Reading a nanobody interface on a sigma-70 domain

A tyrosine projects from one helix of the target, with a methionine and an arginine about a turn away, offering both greasy and charged surface. The target is an RNA polymerase sigma-70 region 2 domain-containing protein from Rossellomorea, possibly just one domain of it, and the binder is a nanobody. Every structure and binding verdict here comes from computation, with no experiment behind it.

Target: MIFADMESIMRKIYKYCLSLTKSACQAEDLVQETMLKAYNVKSCEPGRILTISFLYTTAKNLFIDEKRRRVTGSVLKCKLLISQRKG

Starting nanobody: QVQLVESGGGLVQAGGSLRLSCAASGRTSSILTTGWFRQAPGKEREFVAAIVFYSDRRYYADSVKGRFTISRDNAKNTVYLQMNSLKPEDTAVYYCAAIVTFSRGYYRPEAYDYWGQGTQVTVSS

A model of the two together, with the target as the first chain:
Amino acid sequence: MIFADMESIMRKIYKYCLSLTKSACQAEDLVQETMLKAYNVKSCEPGRILTISFLYTTAKNLFIDEKRRRVTGSVLKCKLLISQRKG
Amino acid sequence: QVQLVESGGGLVQAGGSLRLSCAASGRTSSILTTGWFRQAPGKEREFVAAIVFYSDRRYYADSVKGRFTISRDNAKNTVYLQMNSLKPEDTAVYYCAAIVTFSRGYYRPEAYDYWGQGTQVTVSS
Repeated sequence: MIFADMESIMRKIYKYCLSLTKSACQAEDLVQETMLKAYNVKSCEPGRILTISFLYTTAKNLFIDEKRRRVTGSVLKCKLLISQRKG
Repeated sequence: QVQLVESGGGLVQAGGSLRLSCAASGRTSSILTTGWFRQAPGKEREFVAAIVFYSDRRYYADSVKGRFTISRDNAKNTVYLQMNSLKPEDTAVYYCAAIVTFSRGYYRPEAYDYWGQGTQVTVSS
């Protein structure tokens, strides 16, 4: 169990999230979403040991998903233009 | 377990300043966030300010932005609330509180695991 010192773990995750988002505000949001997912996983699998590596992977995946949503928004504009031409 | 003790409250004239202290003891290394809340008679406890220990991010209610400053002294396990340009509407019991587990929001009293006893701040006109 690597969560004996939560401040140290959370600081490492925050620094990683900051490197991804380049924004302190977005990094804090990403940390909170990461921890929410981790607690949900632990709730579903109580015997599962959560590692810092799992937290890093979770944060990265959430960041990629959020970035994909922003790109999808741009793609949606392109899809809307295509749909309007069909319509 | 975590214990929190507030100090620094009192009576002050409008426009004056006070500095509140929140001294933590016990398992202080487990604290992730310390927040200040206040409660006036007949009102619900409202968020004032918070400092997130792992990011050093500081948050303030709109009503206190620019007038209040939250800070932390890690060596003393103490969090401060510097209150400047005080107004009569700042009159309340001020509580510090600590989050030691996952929290879904620093502005919500329900997110906080431990609470101090409160210190009275009275701002006269």

Numbering runs sequentially along each chain, without an antibody scheme. At the start, the binder's CDR2 loop sets Tyr54 against that tyrosine, the target's Tyr14, and against Met10, Arg11, Glu28 and Val31. In CDR3, the binder's Phe102 rests on the target's Gln32, Met35, Leu36 and Tyr39. Every swap is made in the binder, and each variant is compared with the working design, the best so far.

1. Problem: Is Tyr54Asn predicted to enhance binding to the target? Solution: No, it sharply reduces predicted binding. Tyr54 fills the patch around the target's Met10 and Tyr14 and hydrogen-bonds to Glu28, whereas the variant has no reliable placement. Small, polar asparagine probably cannot cover the same surface.

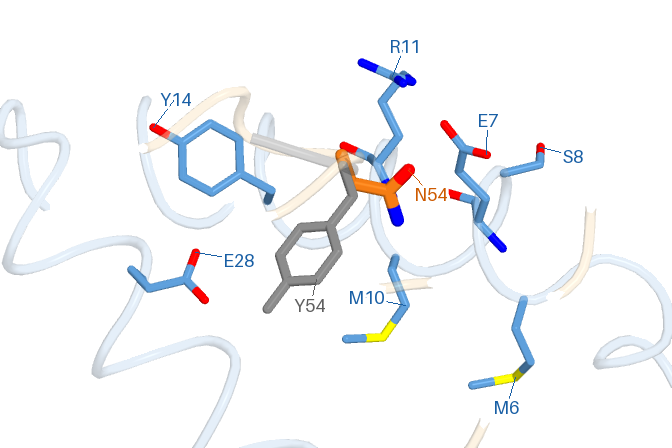
Tyr54Asn near the target's Met10, Arg11, Tyr14 and Glu28, with the old side chain gray, the new one orange and target residues blue. These views use one predicted model apiece and draw its polar contacts as dashes; a bond that most other predictions lack is treated as absent in the text.

2. Problem: Say what Val52Leu with Asp56Thr does to the modelled interaction. Solution: The pair loosens it. In CDR2, Val52 only grazes the target's Glu28, and Asp56 its Arg11, yet the variant cannot be docked with confidence. Added bulk or lost negative charge could be responsible; the two are not separated.

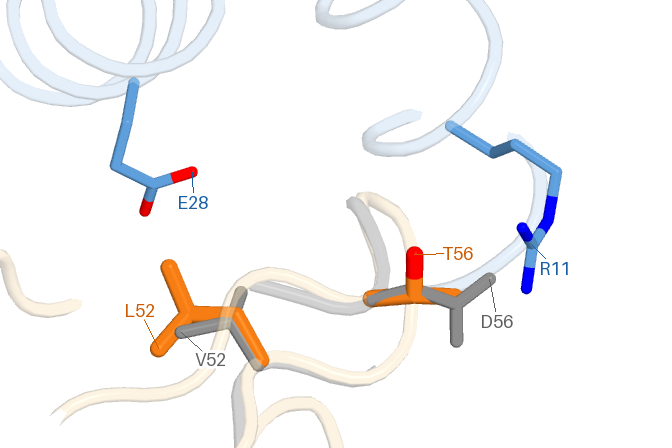
Val52Leu and Asp56Thr with the target's Arg11 and Glu28.

3. Problem: Assess whether Tyr54Leu damages predicted binding. Solution: It does, severely. The tyrosine's contacts around the target's Tyr14 give way to an uncertain pose. Leucine is hydrophobic but branched and unable to hydrogen-bond through its side chain, so greasiness alone seems insufficient here.

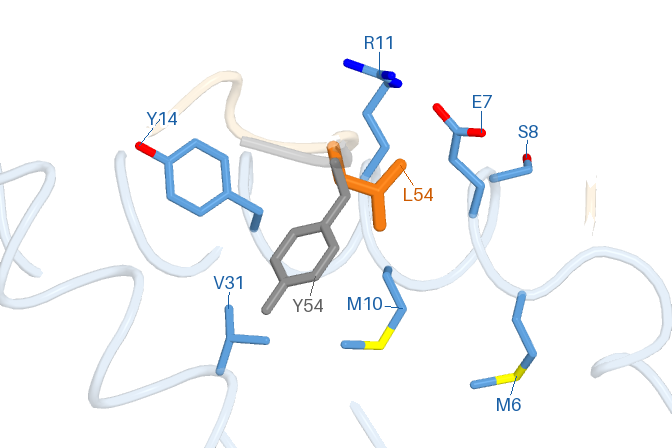
Tyr54Leu beside the target's Met10, Arg11, Tyr14 and Val31.

4. Problem: Assume Tyr106Gln is introduced. Is binding predicted to drop? Solution: No, it is predicted to stay about level. Tyr106 in CDR3 has no consistent partner, and glutamine just brushes the target's Leu80 and Leu81. The binder shifts, its Ser29 and Tyr59 gaining contacts with Glu7 and Leu81 while Arg57 leaves Ala24. The position looks peripheral, and tyrosine stays.

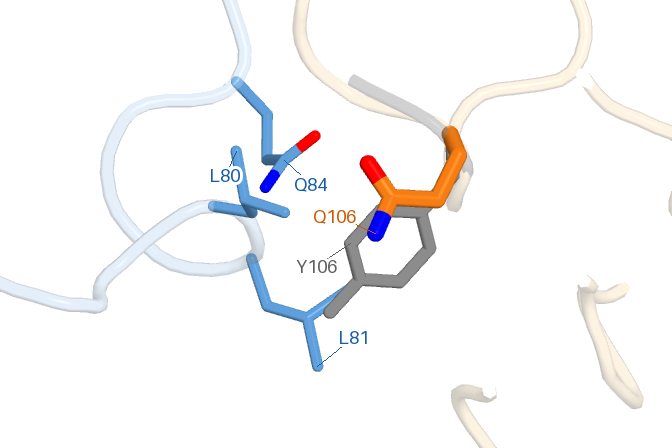
Tyr106Gln with the target's Leu80, Leu81 and Gln84.

5. Problem: True or false: with Phe102Tyr, predicted binding falls below that of the working design. Solution: False; it is expected to bind about as well. The ring keeps the target's Gln32, Met35 and Tyr39, trades Leu36 for Met10 and Val31, and gains a hydrogen bond to the Gln32 backbone. A new hydrogen bond need not bring a net gain, and phenylalanine is retained.

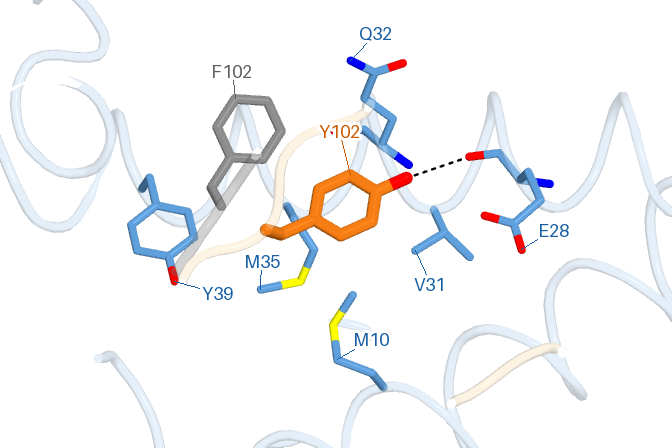
Phe102Tyr among the target's Met10, Val31, Gln32, Met35 and Tyr39.

6. Problem: Going by predicted binding, would I regret ordering Ser29Phe? Solution: No, it improves predicted binding and becomes the working design. In CDR1, serine skims the target's Asp5 and Glu7, and phenylalanine only skims Met6. Elsewhere, the binder's Val52 and Ser55 settle against Glu28, Tyr54 moves its hydrogen bond from Glu28 to Gln32, and Leu32 loses Met6. The benefit may therefore be indirect.

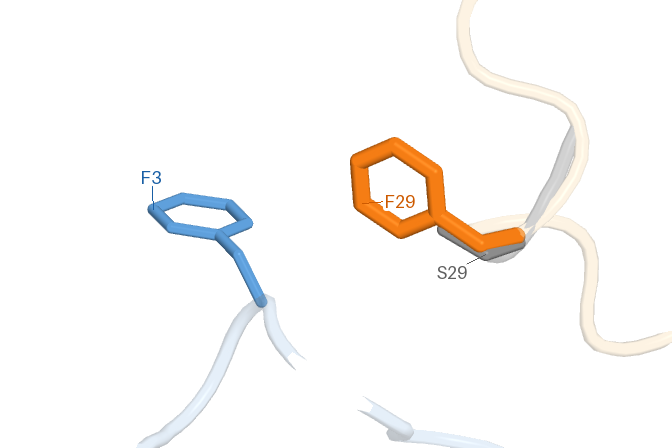
Ser29Phe with the target's Phe3.

7. Problem: Does Phe53Leu with Ser103Leu enhance predicted binding? Solution: No, it greatly reduces it. The backbones of Phe53 and Ser103 hydrogen-bond to the target's Arg11 and Gln32, respectively, and the variant finds no trustworthy pose. Leucine has the same backbone groups, so altered loop shape is a plausible cause, though neither swap is isolated.

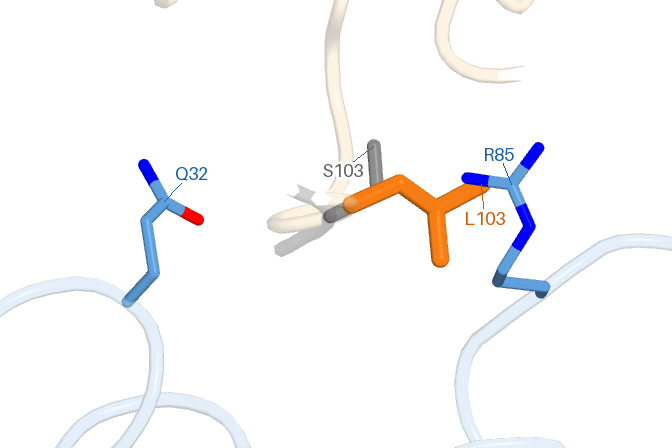
Ser103Leu with the target's Gln32 and Arg85.

8. Problem: Say what Tyr54Pro does to the predicted interaction. Solution: It loosens it. Proline still touches the target's Met10, Arg11, Tyr14 and Val31, but lacks tyrosine's hydrogen bond to Gln32. As the binder moves, proline takes over Phe53's backbone bond to Arg11, and framework Arg72 loses its salt bridge to the target's Glu7. Despite new contacts elsewhere, this compact ring seems only a partial substitute for an aromatic one.

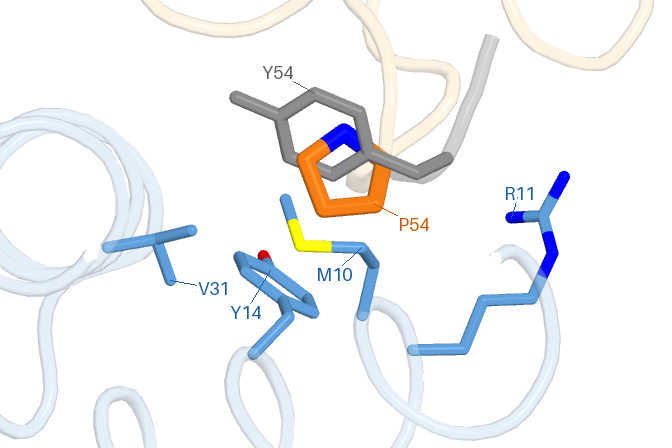
Tyr54Pro against the target's Met10, Arg11, Tyr14 and Val31.

9. Problem: Assess whether Ser55Tyr harms modelled binding. Solution: It does; modelled binding suffers badly. Ser55 in CDR2 nestles against the target's Tyr14 and hydrogen-bonds to Glu28, while the variant has no dependable pose. There is probably too little room for a large side chain, even one bearing a hydroxyl.

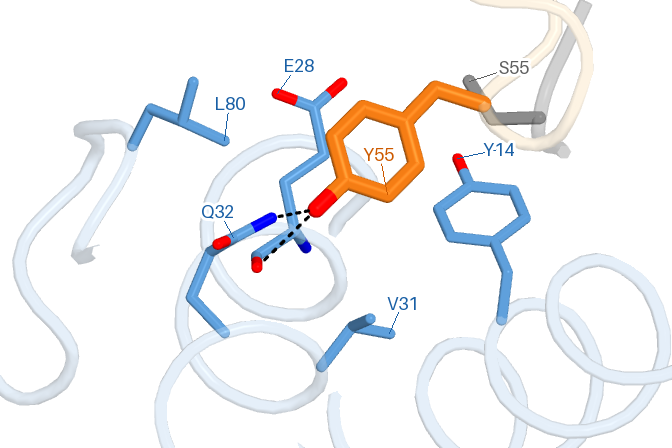
Ser55Tyr near the target's Tyr14, Glu28, Val31 and Gln32.

10. Problem: Assume Leu32Asn and Tyr54Phe are introduced together. Is binding predicted to drop? Solution: No, it is predicted to rise, and both enter the working design. Asn32 in CDR1 touches the target's Met10, as leucine does. Phe54 keeps tyrosine's packing and adds Glu28 and Gln32, though the shifted binder loses the hydrogen bonds from positions 54 and 103 to Gln32. The hydroxyl appears dispensable in this setting, but neither swap can claim the gain alone.

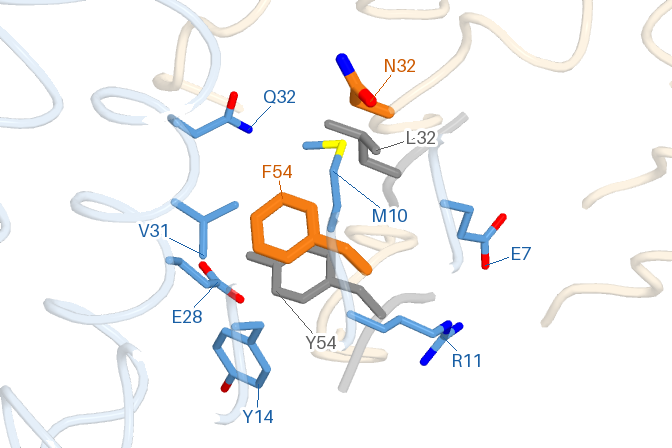
Leu32Asn and Tyr54Phe with the target's Met10, Arg11, Tyr14, Glu28, Val31 and Gln32.

11. Problem: True or false: Phe102Leu leaves the binder with weaker predicted binding. Solution: False; it is modelled as binding about equally well. Leucine holds the target's Met35, Leu36 and Tyr39 but gives up Met10 and Gln32, while a shift brings the binder's Tyr107 onto Leu81. This patch apparently accepts aliphatic as well as aromatic side chains. The working design is unchanged.

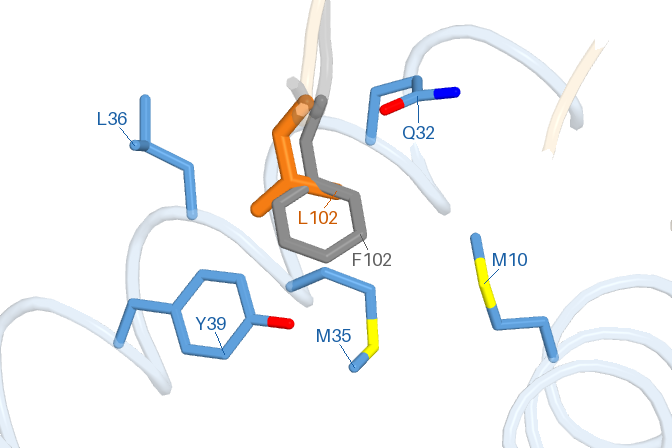
Phe102Leu with the target's Met10, Gln32, Met35, Leu36 and Tyr39.

12. Problem: Is Phe29Ser with Ser55Arg an order I would regret, on predicted binding? Solution: Probably; predicted binding gets much worse. Phe29 has no lasting contact here, Ser55 sits against the target's Tyr14 and Glu28, and the variant cannot be placed reliably. Arginine might seem a match for glutamate, but its bulk is suspect, as with tyrosine at 55. Undoing the earlier gain at 29 may also contribute.

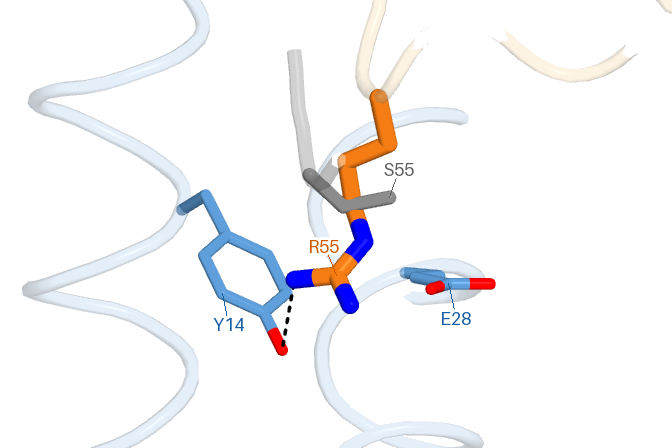
Ser55Arg beside the target's Tyr14 and Glu28.

13. Problem: Is Ser103Gln with Arg104Tyr expected to enhance binding? Solution: No, expected binding falls steeply. In CDR3, Ser103 lightly meets the target's Gln32 and Arg104 lies on Asp29 and Gln32; the variant's pose is unresolved. Crowding at 103 or losing a positive charge beside an acidic residue could each explain it.

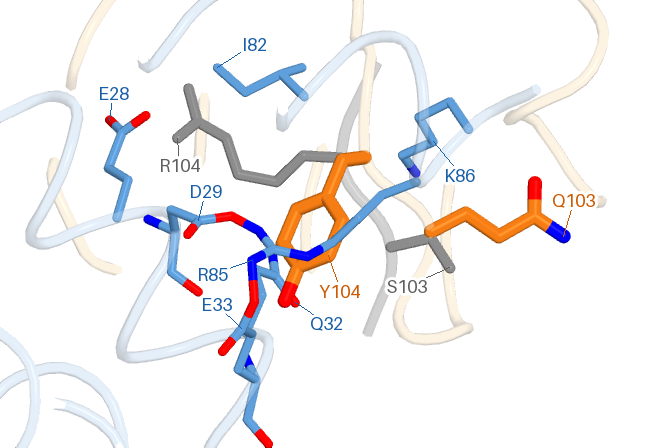
Ser103Gln and Arg104Tyr near the target's Asp29, Gln32 and Glu33.

14. Problem: Say what Phe53Leu with Ala111Gly does to the computed interaction. Solution: The pair loosens it greatly. Phe53's backbone bond to the target's Arg11 disappears, leucine merely grazes Glu7, and the displaced binder loses the salt bridge from Asp56 to Arg11. Position 111 in CDR3 makes no stable contact either way. Phe53Leu now appears in two poor variants, which casts suspicion on it, although glycine could also slacken CDR3.

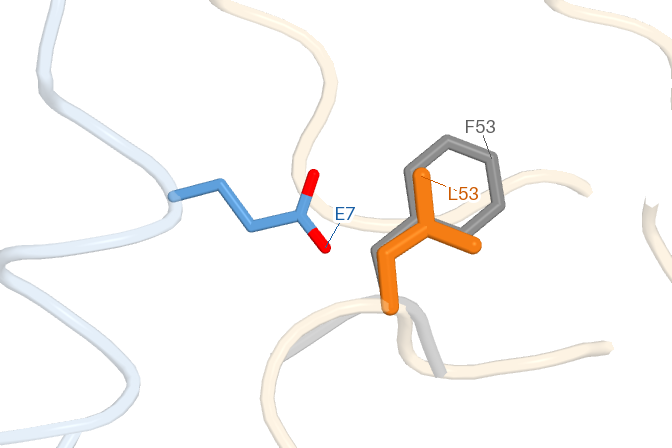
Phe53Leu with the target's Glu7.

15. Problem: Assess whether Phe54Met with Arg104Glu damages predicted binding. Solution: It does, and by a wide margin. Phe54's broad contact around the target's Tyr14 and Arg104's contact with Asp29 and Gln32 give way to no credible pose. Methionine lacks the flat ring, and glutamate may be repelled by Asp29; either or both could matter.

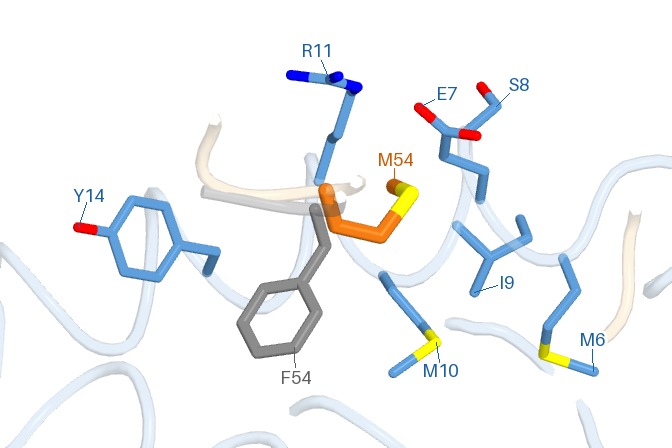
Phe54Met near the target's Met10, Arg11 and Tyr14.

16. Problem: Assume Ile99Glu is introduced. Is binding predicted to drop? Solution: No, it is predicted to rise, and the swap is carried forward. Isoleucine at this CDR3 position makes no regular contact, whereas glutamate hydrogen-bonds to the target's Gln32. The binder readjusts, and Ser103 regains its backbone bond to that glutamine. A carboxylate suits an amide partner, which likely helps anchor the loop.

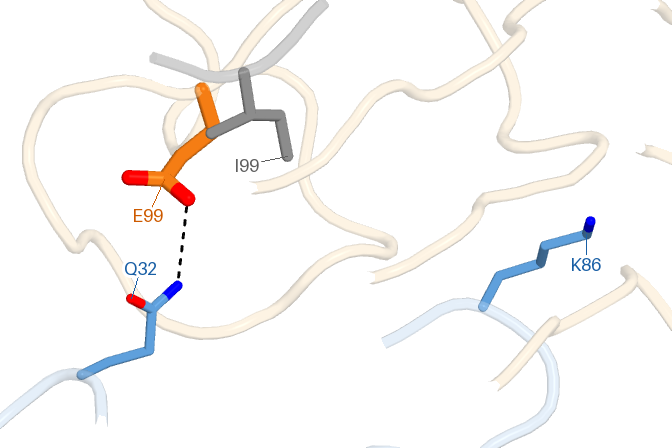
Ile99Glu with the target's Gln32 and Lys86.

17. Problem: True or false: with Asn32Phe, the binder is no longer predicted to bind as well. Solution: True; predicted binding is far weaker. Phenylalanine adds the target's Met6 to asparagine's contact with Met10, but the binder moves. Its Phe54 and Glu99 lose the target's Gln32, and Tyr59 loses Glu28, which Phe102 and Arg104 now reach. The larger residue seems to lever the interface out of register.

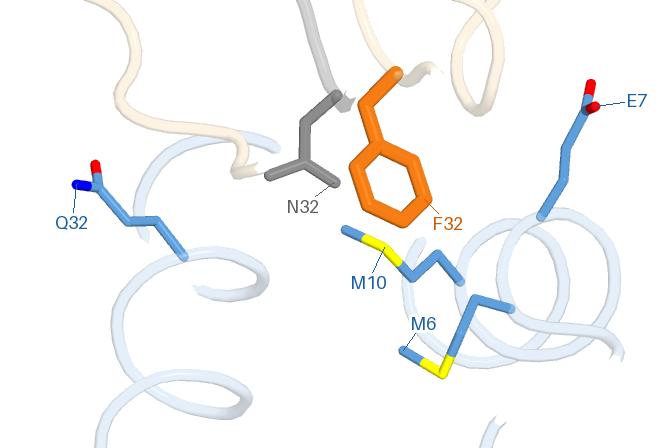
Asn32Phe with the target's Met6, Glu7, Met10 and Gln32.

18. Problem: Judged on predicted binding, would I regret ordering Tyr107Asn? Solution: Not really; predicted binding is essentially unchanged. Tyr107 in CDR3 leans on the target's Leu81, while asparagine makes no persistent contact and the pose shifts. That edge contact seems to contribute little, and the swap is not adopted.

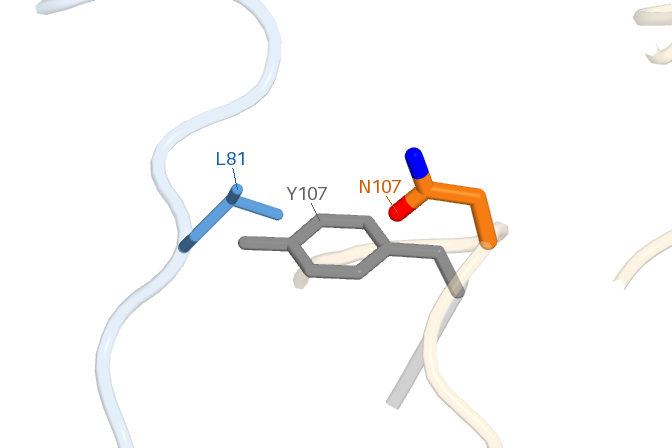
Tyr107Asn with the target's Leu81.

The best design overall is variant 16, carrying Ser29Phe, Leu32Asn, Tyr54Phe and Ile99Glu. Its interface is confidently modelled, and its predicted binding is far better than the starting nanobody's.

Final nanobody: QVQLVESGGGLVQAGGSLRLSCAASGRTFSINTTGWFRQAPGKEREFVAAIVFFSDRRYYADSVKGRFTISRDNAKNTVYLQMNSLKPEDTAVYYCAAEVTFSRGYYRPEAYDYWGQGTQVTVSS

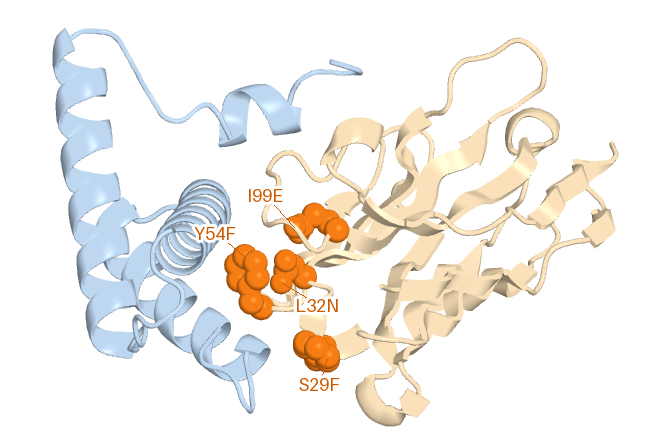
The whole final complex, with the target pale blue, the binder pale orange and the side chains that differ from the start as orange spheres.

What does this target want? The predictions favor an aromatic ring at binder position 54, covering the target's Met10, Arg11, Tyr14 and Val31, with a small serine beside it at 55 bonding to Glu28. They favor retaining Phe53, whose backbone meets Arg11, and a hydrophobic residue at 102 against Met35, Leu36 and Tyr39, where phenylalanine, tyrosine and leucine each serve. Phenylalanine is favored at 29, where it finally rests on the target's Phe3.

Around this core, the favored design matches polar groups. The binder's Glu99 and Ser103 backbone hydrogen-bond to the target's Gln32, and its Asp56, Arg57, Arg72 and Arg104 form salt bridges with the target's Arg11, Glu28, Glu7 and Glu33, respectively, though none of those bridges is tested alone. Positions 106 and 107 appear tolerant. The predictions argue against nonaromatic residues at 54, bulk at 55 and phenylalanine at 32. Less firmly, since the evidence comes from paired swaps, they discourage enlarging 103 or removing the charge at 56 or 104.